The target is an unannotated protein from a freshwater metagenome, possibly a single domain of it.

Target sequence: MMPDGFTGYPDFLALPEAQGALLSFTGLSIDQFPKGGAAEKFQADYLAEYGEAPTSSFSVYGAAAAQVLLKAIAASDGTRKGVFEAMKGIVVPAEESVVGTELRFDENGDIVSRDITILNVTDNKETFVTKITVK

Starting minibinder: SEESFVLEADLNGVVVKLIVSDNGGLHFEVKLAPNNDLEFEDEEEAARIFAIFLKEMPPEVQERALAIASS

A model of the two together, with the target as the first chain:
């Protein structure tokens, strides 16, 4: 599948990684983000501040990292070590998260993913089926 | 010290690394797994994204973030 809303960055769309992102993360697809939610707000704020849209859909993952980091800074004693320790307990709720899923870390420092099932299994292409397991 | 710590986030198969240096440097990458090490190498874009969220934080958090970012 070549998502209609996803074709605004041709070099990105030609990359295998872009295809995998569309397939593996339904939360990455523009169709998966709630209307009026954090992803739309981020894009609007970026455009208002810089006069241009973010350069790729991967920018939302940078935004998610910023959300986590800033929450950790807010919860910390203001030192780098304190930020590092605070990040272990940070939770960005799904409705606040730019990527539309809860952001938190497990014991290993990996983010705990929430899976989304995509129901288009019959055709595929690279756009369709996601086999997802909740961690 | 000069050591960095790296926090990796796996967001449904997309790996986002957040690198925070001991000296207060901030750097983050977007890397797609499993097939490619394409990195989001535009530090200016990373800073742009961070600033969008930083501006909405309370002033004391903004000061804290800037102090941490200073080397």
């Amino acid at each position: 599948m070549m998502p209609d809303g996803f074709t605004g960055y041709p070099d990105f769309l030609a990359l295998p990684e872009a295809q995998g992102a569309l397939l593996s993360f339904t939360g990455l697809s523009i169709d998966q983000f709630p209307k009026g939610g954090a992803a739309e707000k981020f894009q609007a704020d970026y455009l208002a501040e810089y006069g241009e849209a973010p350069t790729s859909s991967f920018s939302v993952y940078g935004a998610a990292a910023a959300q986590v980091l800033l929450k950790a800074i807010a919860a910390s004693d203001g030192t780098r070590k304190g930020v590092f320790e605070a990040m272990k307990g940070i939770v960005v709720p799904a409705e606040e998260s730019v990527v539309g899923t809860e952001l938190r870390f497990d014991e290993n420092g990996d983010i705990v993913s929430r899976d989304i099932t995509i129901l288009n299994v019959t055709d595929n292409k690279e756009t369709f089926v996601t086999k997802i397991t909740v961690k | 010290s000069e050591e960095s710590f790296v926090l990796e986030a796996d967001l449904n198969g997309v790996v986002v690394k957040l690198i925070v240096s001991d000296n207060g440097g901030l750097h983050f990458e977007v890397k797609l797994a499993p097939n490619n090490d394409l990195e989001f190498e535009d530090e200016e874009e990373a800073a742009r994204i961070f600033a969008i969220f930083l501006k909405e934080m309370p002033p004391e958090v903004q000061e804290r973030a800037l102090a941490i970012a200073s080397s």

All structures here are computed, so every effect on binding is a prediction, not a measurement.

## Candidate 1

A51W+F53W enlarges two residues in the binder's first helix. Ala51 grazes target Tyr50, while Phe53 rests against target Phe42, Ala63, Ala66, Gln67 and Val98. The candidate scores below the starting design, which remains the reference. Trp51 reaches target Glu49 and Trp53 hydrogen-bonds to the target backbone, but the binder shifts and loses contacts elsewhere, perhaps to accommodate the bulk.

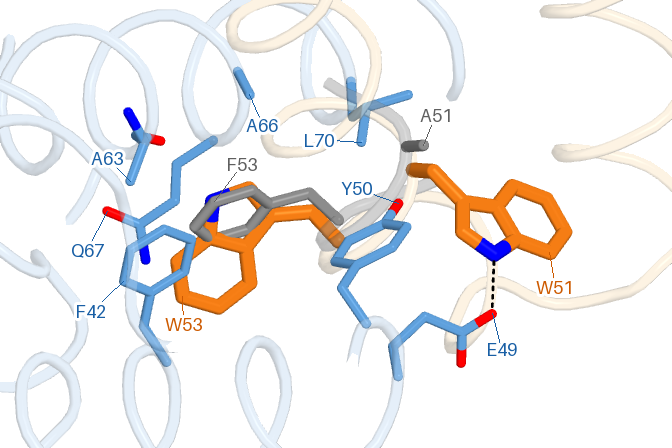
F53W and A51W near target Phe42, Glu49 and Ala63, with old side chains gray, new ones orange and target residues blue. Dashes in these pictures mark polar contacts in a single prediction; a bond that most other predictions lack is treated as absent in the text.

## Candidate 2

V14H+L54M changes binder Val14, on strand 2 against target Phe25, and Leu54, on helix 1 against target Leu70. The modelled interface is essentially unchanged. His14 still meets Phe25 and Met54 only brushes Leu70, suggesting some tolerance at both positions.

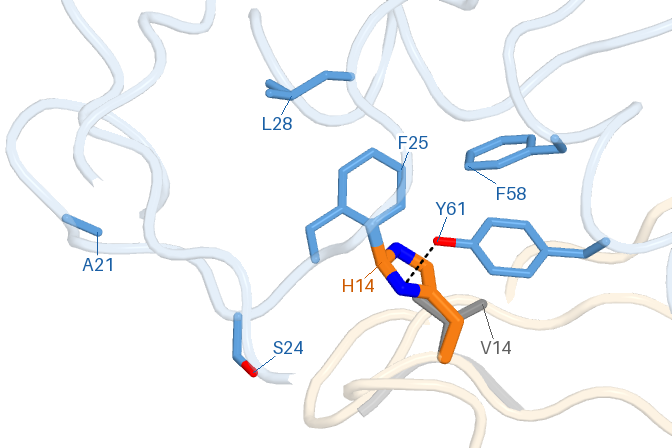
V14H beside target Phe25, Phe58 and Tyr61.

## Candidate 3

I49Y+I68N replaces Ile49 of helix 1, which touches target Phe42, Ser59, Gly62 and Ala63, and Ile68 of helix 2, which touches target Ile73, Gly78 and Arg80. The calculation strongly disfavors the pair. Tyr49 exchanges target Ala63 for Tyr46, and Asn68 has only a hydrogen bond to the Gly78 backbone. Either crowding at 49 or lost packing at 68 could be responsible.

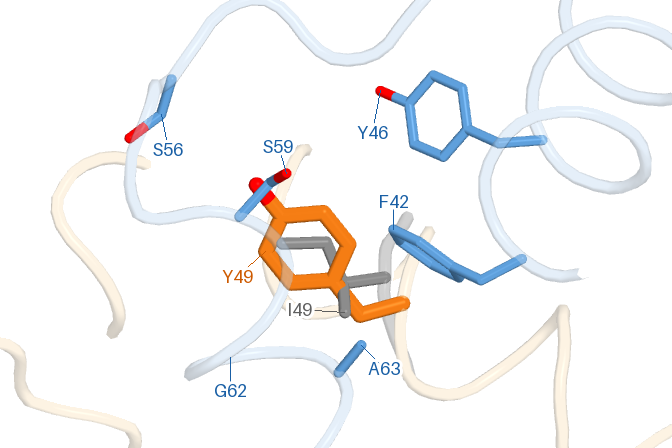
I49Y among target Phe42, Tyr46, Ser59 and Gly62.

## Candidate 4

L18I+V30S alters the binder's sheet, where Leu18 skims target Ala65, Leu69 and Met87, and Val30 meets target Phe58. It scores about level with the reference. Ile18 settles against Ala65 and Ser30 disengages, but binder Phe40 now reaches Phe58, possibly compensating.

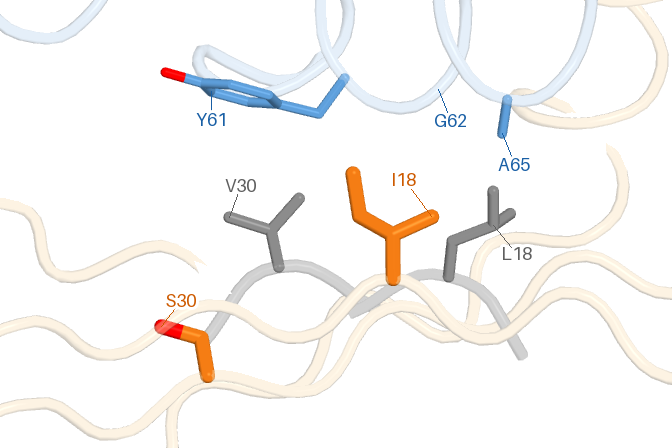
L18I and V30S near target Tyr61, Gly62 and Ala65, with the old binder overlaid on the new pose.

## Candidate 5

L7F+I49Q+F50A changes binder Leu7, against target Met87; Ile49, against the target's Phe42 patch; and Phe50, against target Ala66, Leu69 and Leu70. The modelled interface deteriorates. Phe7 keeps Met87 and Gln49 hydrogen-bonds to the backbone of target Ala63, but Ala50 scarcely reaches Ala66. Uncovering the target's leucines is a plausible cost.

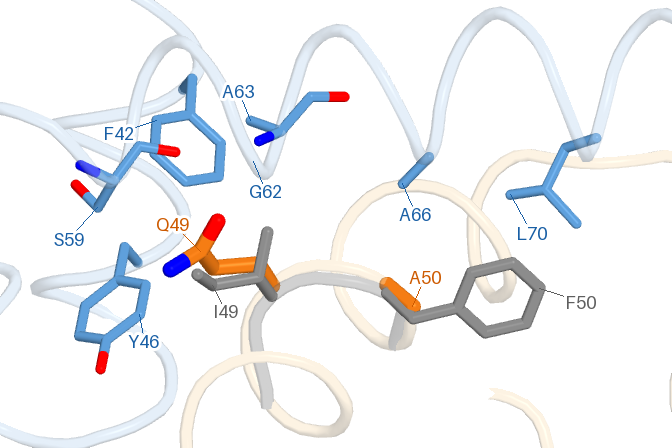
I49Q and F50A near target Phe42, Ala63, Ala66 and Leu70.

## Candidate 6

E39A+I52L+F53V alters binder Glu39, a loop residue without stable contacts; Ile52, against target Asp45, Tyr46, Glu49 and Tyr50; and Phe53, spanning target Phe42 to Val98. The calculation shows no clear preference. Leu52 trades Tyr50 for Phe42, while Val53 gives up Phe42 and Val98 and gains target Leu70. These exchanges may balance.

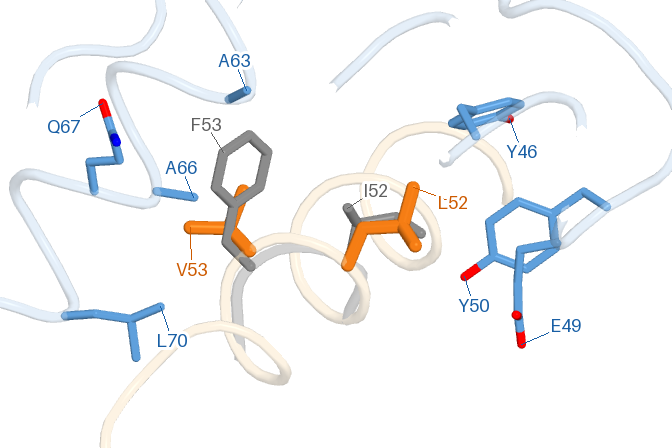
F53V and I52L facing target Tyr46, Glu49, Ala66 and Leu70.

## Candidate 7

V14L+I52L substitutes leucine for binder Val14, beside target Phe25, and Ile52, along the target helix bearing Tyr46. The result is roughly a tie. Leu14 adds target Tyr61 and Leu52 adds target Phe42, but hydrogen bonds to Tyr46 disappear as the binder moves, perhaps cancelling the gains.

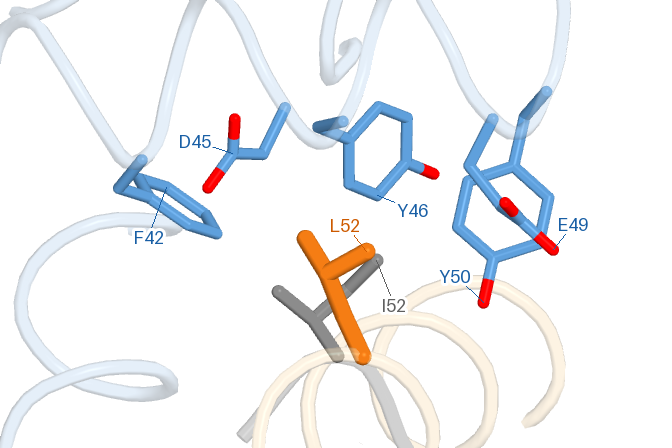
I52L against target Phe42, Asp45, Tyr46, Glu49 and Tyr50.

## Candidate 8

N12F+R48N+F53T changes binder Asn12, a loop residue grazing target Ser24; Arg48, which engages target Tyr46 and Tyr50 and forms a salt bridge with target Glu52; and Phe53, beside target Phe42. It scores about even with the reference. Asn48 keeps both tyrosines without the bridge, Phe12 finds target Arg114, and Thr53 contacts target Ala66, Gln67 and Leu70. Neither the bridge nor the Phe53 ring seems essential in this combination.

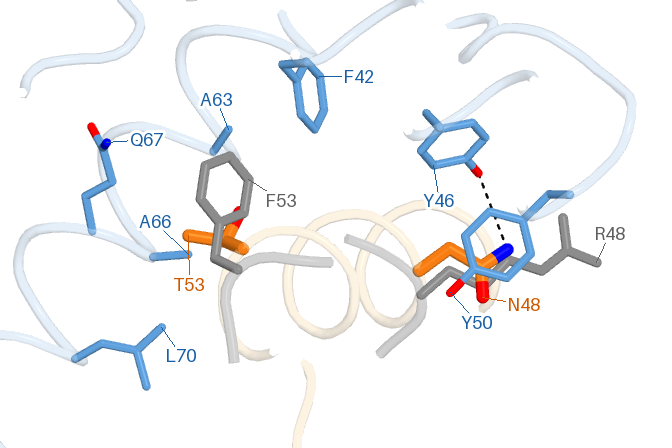
F53T and R48N near target Tyr46, Tyr50, Ala66 and Gln67.

## Candidate 9

V16T+E39A+I49Q changes Val16, on strand 2 against target Tyr61; the unengaged binder Glu39; and Ile49, against target Phe42, Ser59, Gly62 and Ala63. The modelled interface improves, and this candidate becomes the reference.

Thr16 and Gln49 hydrogen-bond to the target backbone at Gly62 and Ala63, respectively. Such small residues probably leave the backbone accessible to polar side chains. The binder also repositions, pairing its Val6 backbone with target Gly109 and Ile111. No single mutation can take the credit.

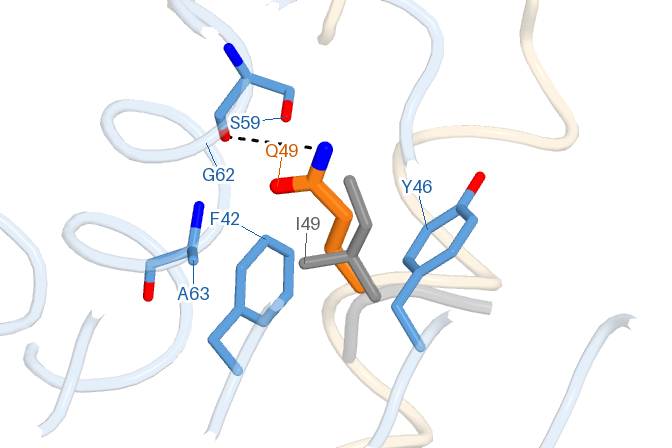
I49Q beside target Phe42, Gly62 and Ala63.

## Candidate 10

N12M+L38P+F53V alters binder loop residues Asn12 and Leu38, neither now in stable contact, and Phe53, still touching target Phe42 and Val98. It scores far below the new reference. Met12 reaches target Tyr61, but Val53 loses Phe42 and Val98, and binder Phe5 slips off target Lys88 and Phe105. Since candidate 6 tolerates valine, proline's backbone restriction or the altered binding pose may matter.

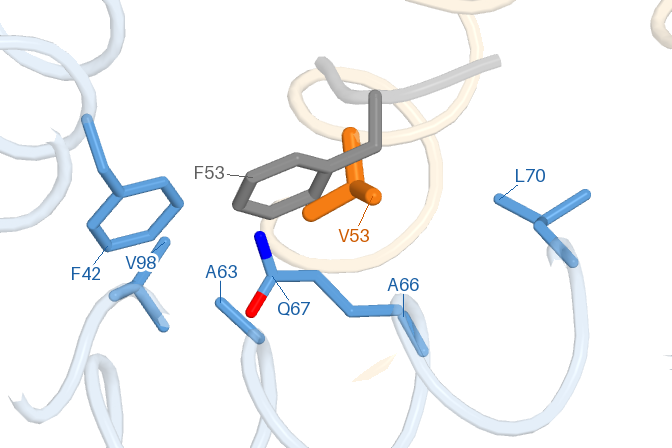
F53V among target Phe42, Ala66, Leu70 and Val98.

## Candidate 11

F5E+I52L replaces Phe5, on strand 1 amid target Phe84, Met87, Lys88, Phe105 and Gly109, and Ile52, beside target Tyr46 and Tyr50. The modelled interface deteriorates sharply. Glu5 finds no lasting partner, and binder Val6 loses its backbone pairing. Leu52 keeps most contacts, so placing a charge at a largely hydrophobic site is the likelier cause.

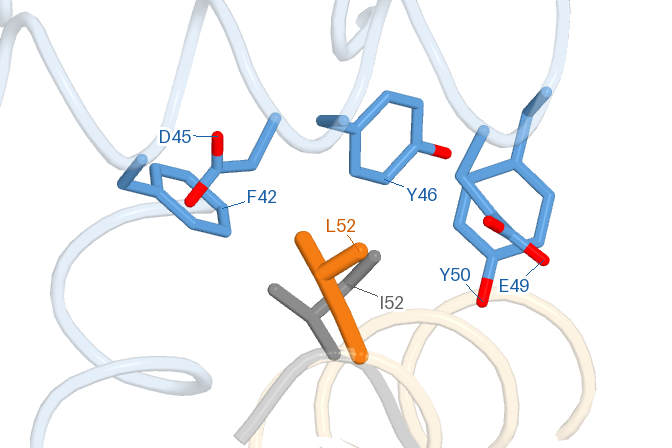
I52L alongside target Phe42, Tyr46 and Tyr50.

## Candidate 12

L18H+F40W+R64Y changes binder Leu18, against target Ala65 and Leu69; Phe40, unengaged in a loop; and Arg64, which hydrogen-bonds from helix 2 to the target backbone at Ile73, Ala74 and Ser76. It is heavily disfavored by the calculation. The binder cannot be placed reliably, so contacts offer no explanation, although tyrosine is unlikely to reproduce arginine's hydrogen bonding.

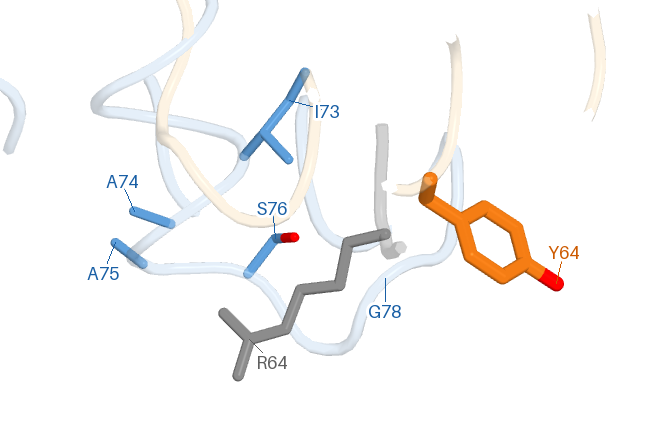
R64Y near target Ile73, Ala74 and Ser76, with the candidate overlaid on the reference pose.

## Candidate 13

F40L+F50A+M57A trims the unengaged binder Phe40; Phe50, covering target Ala66, Leu69, Leu70 and Ile73; and Met57, in a loop against Leu70. The candidate scores far below the reference. Leu40 and Ala57 make no stable contacts, and Ala50 only grazes Ala66. The pose holds, pointing to lost hydrophobic coverage as the likely problem.

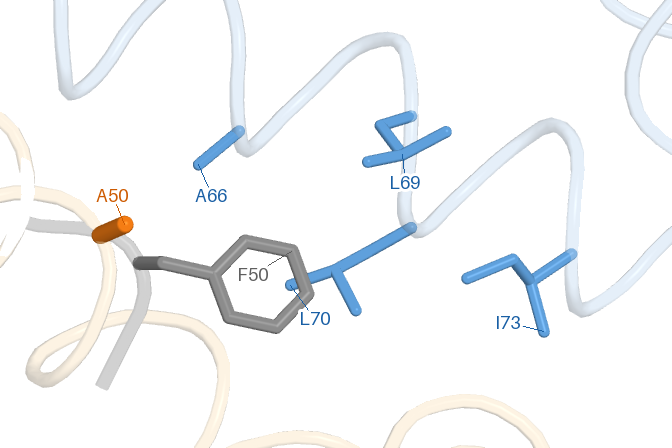
F50A opposite target Ala66, Leu69, Leu70 and Ile73.

## Candidate 14

F5Q+L7I+A9R rewrites strand 1, where Phe5 occupies the target's Phe84 patch, Leu7 touches target Ala65 and Ile111, and Ala9 meets target Tyr61. The calculation strongly disfavors it. Gln5 and Arg9 disengage, Ile7 merely brushes target Arg80, and the backbone pairing disappears. This face of the strand appears to need nonpolar side chains.

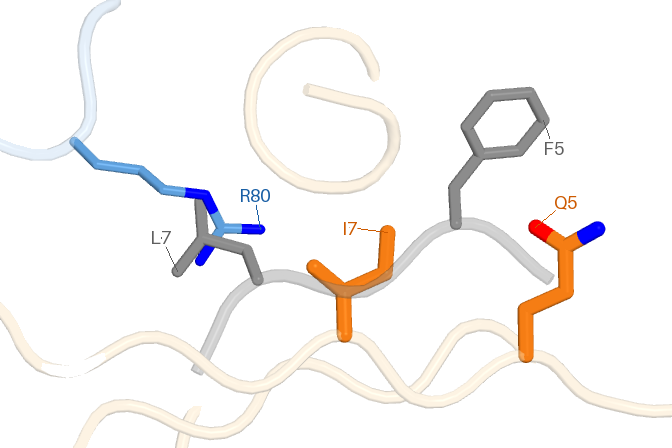
F5Q and L7I with target Arg80, the old binder overlaid on the new pose.

## Candidate 15

L11V+N12I+V61L changes Leu11, on strand 1 against target Phe25, Phe58 and Tyr61; the unengaged binder Asn12; and Val61, on helix 2 against target Ala74. It scores far below the reference. No dependable pose emerges to explain why. Valine might fall short of the target's aromatic cluster, but that is conjecture.

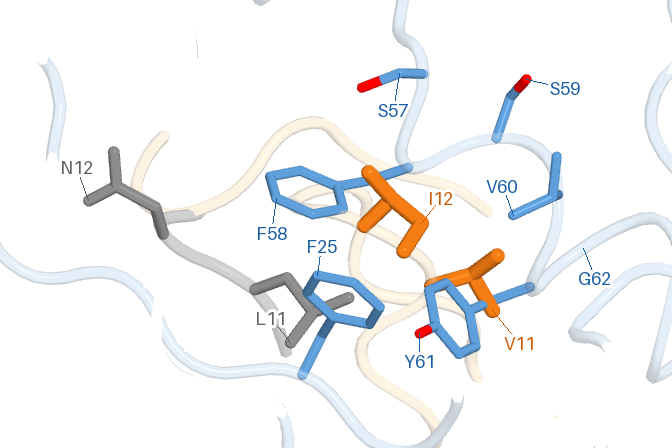
L11V and N12I near target Phe25, Phe58 and Tyr61, with the candidate overlaid on the reference pose.

## Candidate 16

P34L+E56V replaces binder Pro34, a loop residue without stable contacts, and Glu56 of helix 1, which forms a salt bridge with target Lys41 but lies near the like-charged target Asp45. The modelled interface deteriorates greatly. Neither new residue engages, and binder Thr16 loses its hydrogen bond. Losing the bridge or proline's rigidity may outweigh any relief from repulsion.

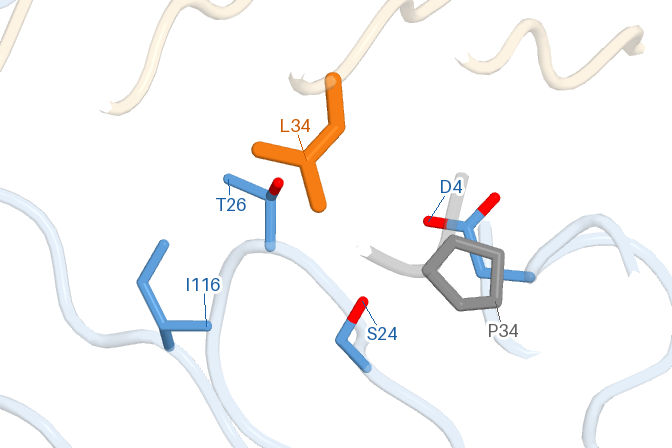
P34L near target Asp4, Ser24, Thr26 and Ile116, with the old binder overlaid on the new pose.

## Candidate 17

L7F+I52L changes binder Leu7, against target Ala65 and Ile111, and Ile52, against target Phe42, Asp45, Tyr46, Glu49 and Tyr50. It scores above the reference and takes its place.

Phe7 keeps its predecessor's partners and adds target Ala64, Val68 and Leu103, while Leu52 retains the same neighbours. Better filling of a hydrophobic pocket by the ring is the likely gain, although the mutation is never tested alone. In candidate 5, Phe7 faces target Met87 instead, so its value may depend on the strand's placement.

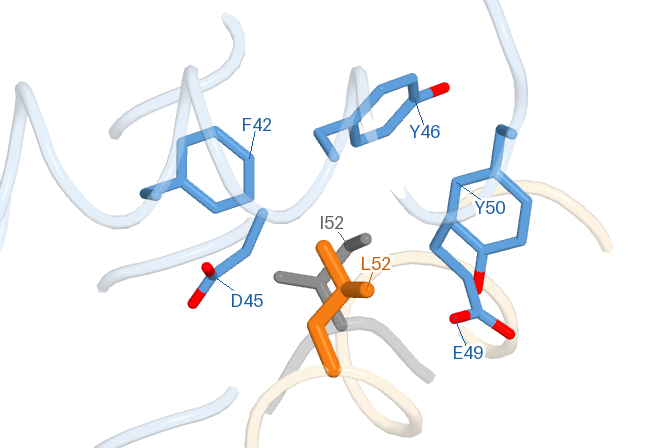
I52L beside target Phe42, Asp45, Tyr46, Glu49 and Tyr50.

## Candidate 18

V14L+F50A alters binder Val14, now against target Phe58, and Phe50, over target Ala66, Leu69, Leu70 and Ile73. The pair is strongly disfavored by the calculation. Leu14 moves to target Tyr61, Ala50 makes only glancing contacts, and binder Phe5 loses much of its packing. Every candidate carrying F50A scores below its reference, suggesting that this ring anchors the helix.

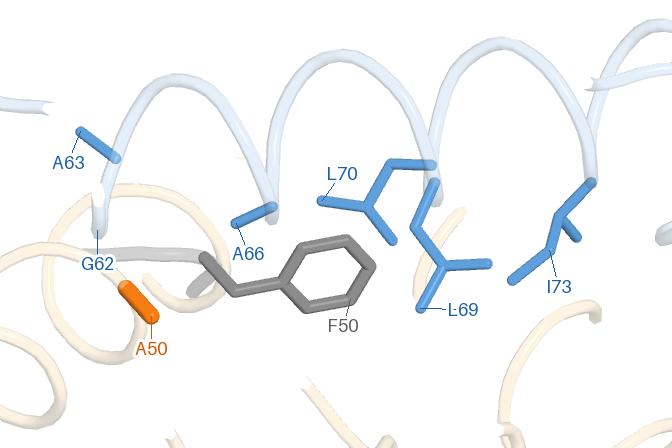
F50A facing target Ala66, Leu69, Leu70 and Ile73.

## Candidate 19

F5E+F53V removes the rings of binder Phe5, in the target's Phe84 patch, and Phe53, against target Phe42 and Val98. The modelled interface deteriorates severely. Val53 loses those partners, Glu5 disengages, and the strand's backbone pairing breaks. The resemblance to candidate 11 implicates position 5.

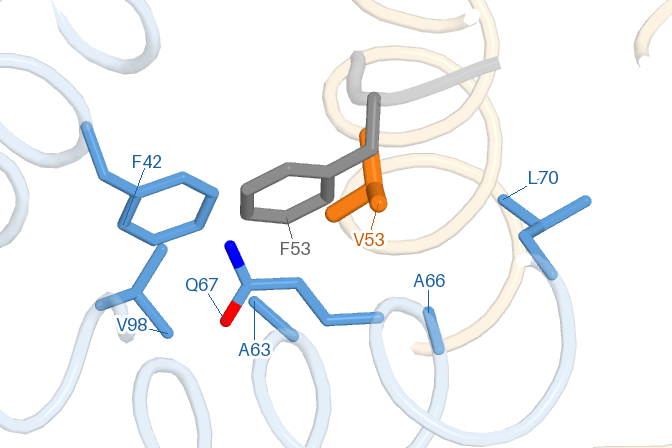
F53V near target Phe42, Gln67, Leu70 and Val98.

## What this target wants

The best design is candidate 17, which carries L7F+V16T+E39A+I49Q+I52L and scores far above the start, with a confidently predicted interface.

Final sequence: SEESFVFEADLNGVVTKLIVSDNGGLHFEVKLAPNNDLAFEDEEEAARQFALFLKEMPPEVQERALAIASS

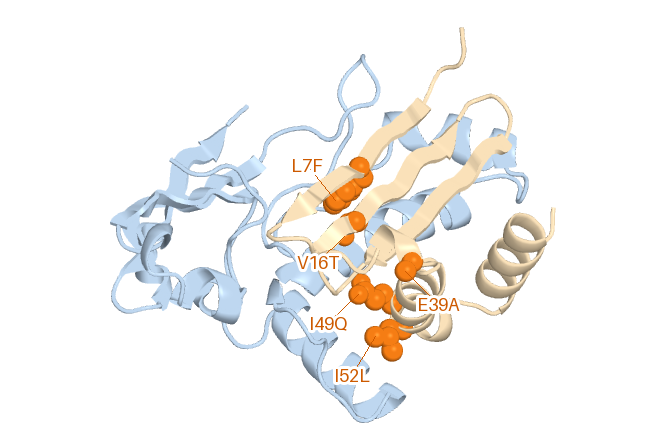
The final complex, with the target pale blue, the binder pale orange and side chains that differ from the start as orange spheres.

The predictions favor aromatic binder residues over the target's hydrophobic patches: Phe5 against target Phe84, Met87 and Phe105; Phe7 against target Val68, Leu103 and Ile111; and Phe50 against target Leu69, Leu70 and Ile73. They also favor a combination of hydrogen bonds to the target backbone, from the neutral polar side chains of binder Thr16 and Gln49 and from the backbone of binder Val6.

Binder position 52 accepts leucine or isoleucine. Phenylalanine is the safer choice at 53, where smaller residues are tolerated only in the starting background. Binder Leu11, Leu18, Glu56, Arg64 and Ile68 seem worth keeping, though that evidence comes from combined mutations.

The calculations argue most consistently against a polar or charged residue at binder position 5 and alanine at 50, and more tentatively against extra bulk at 49, 51 or 53 and adding or removing loop prolines.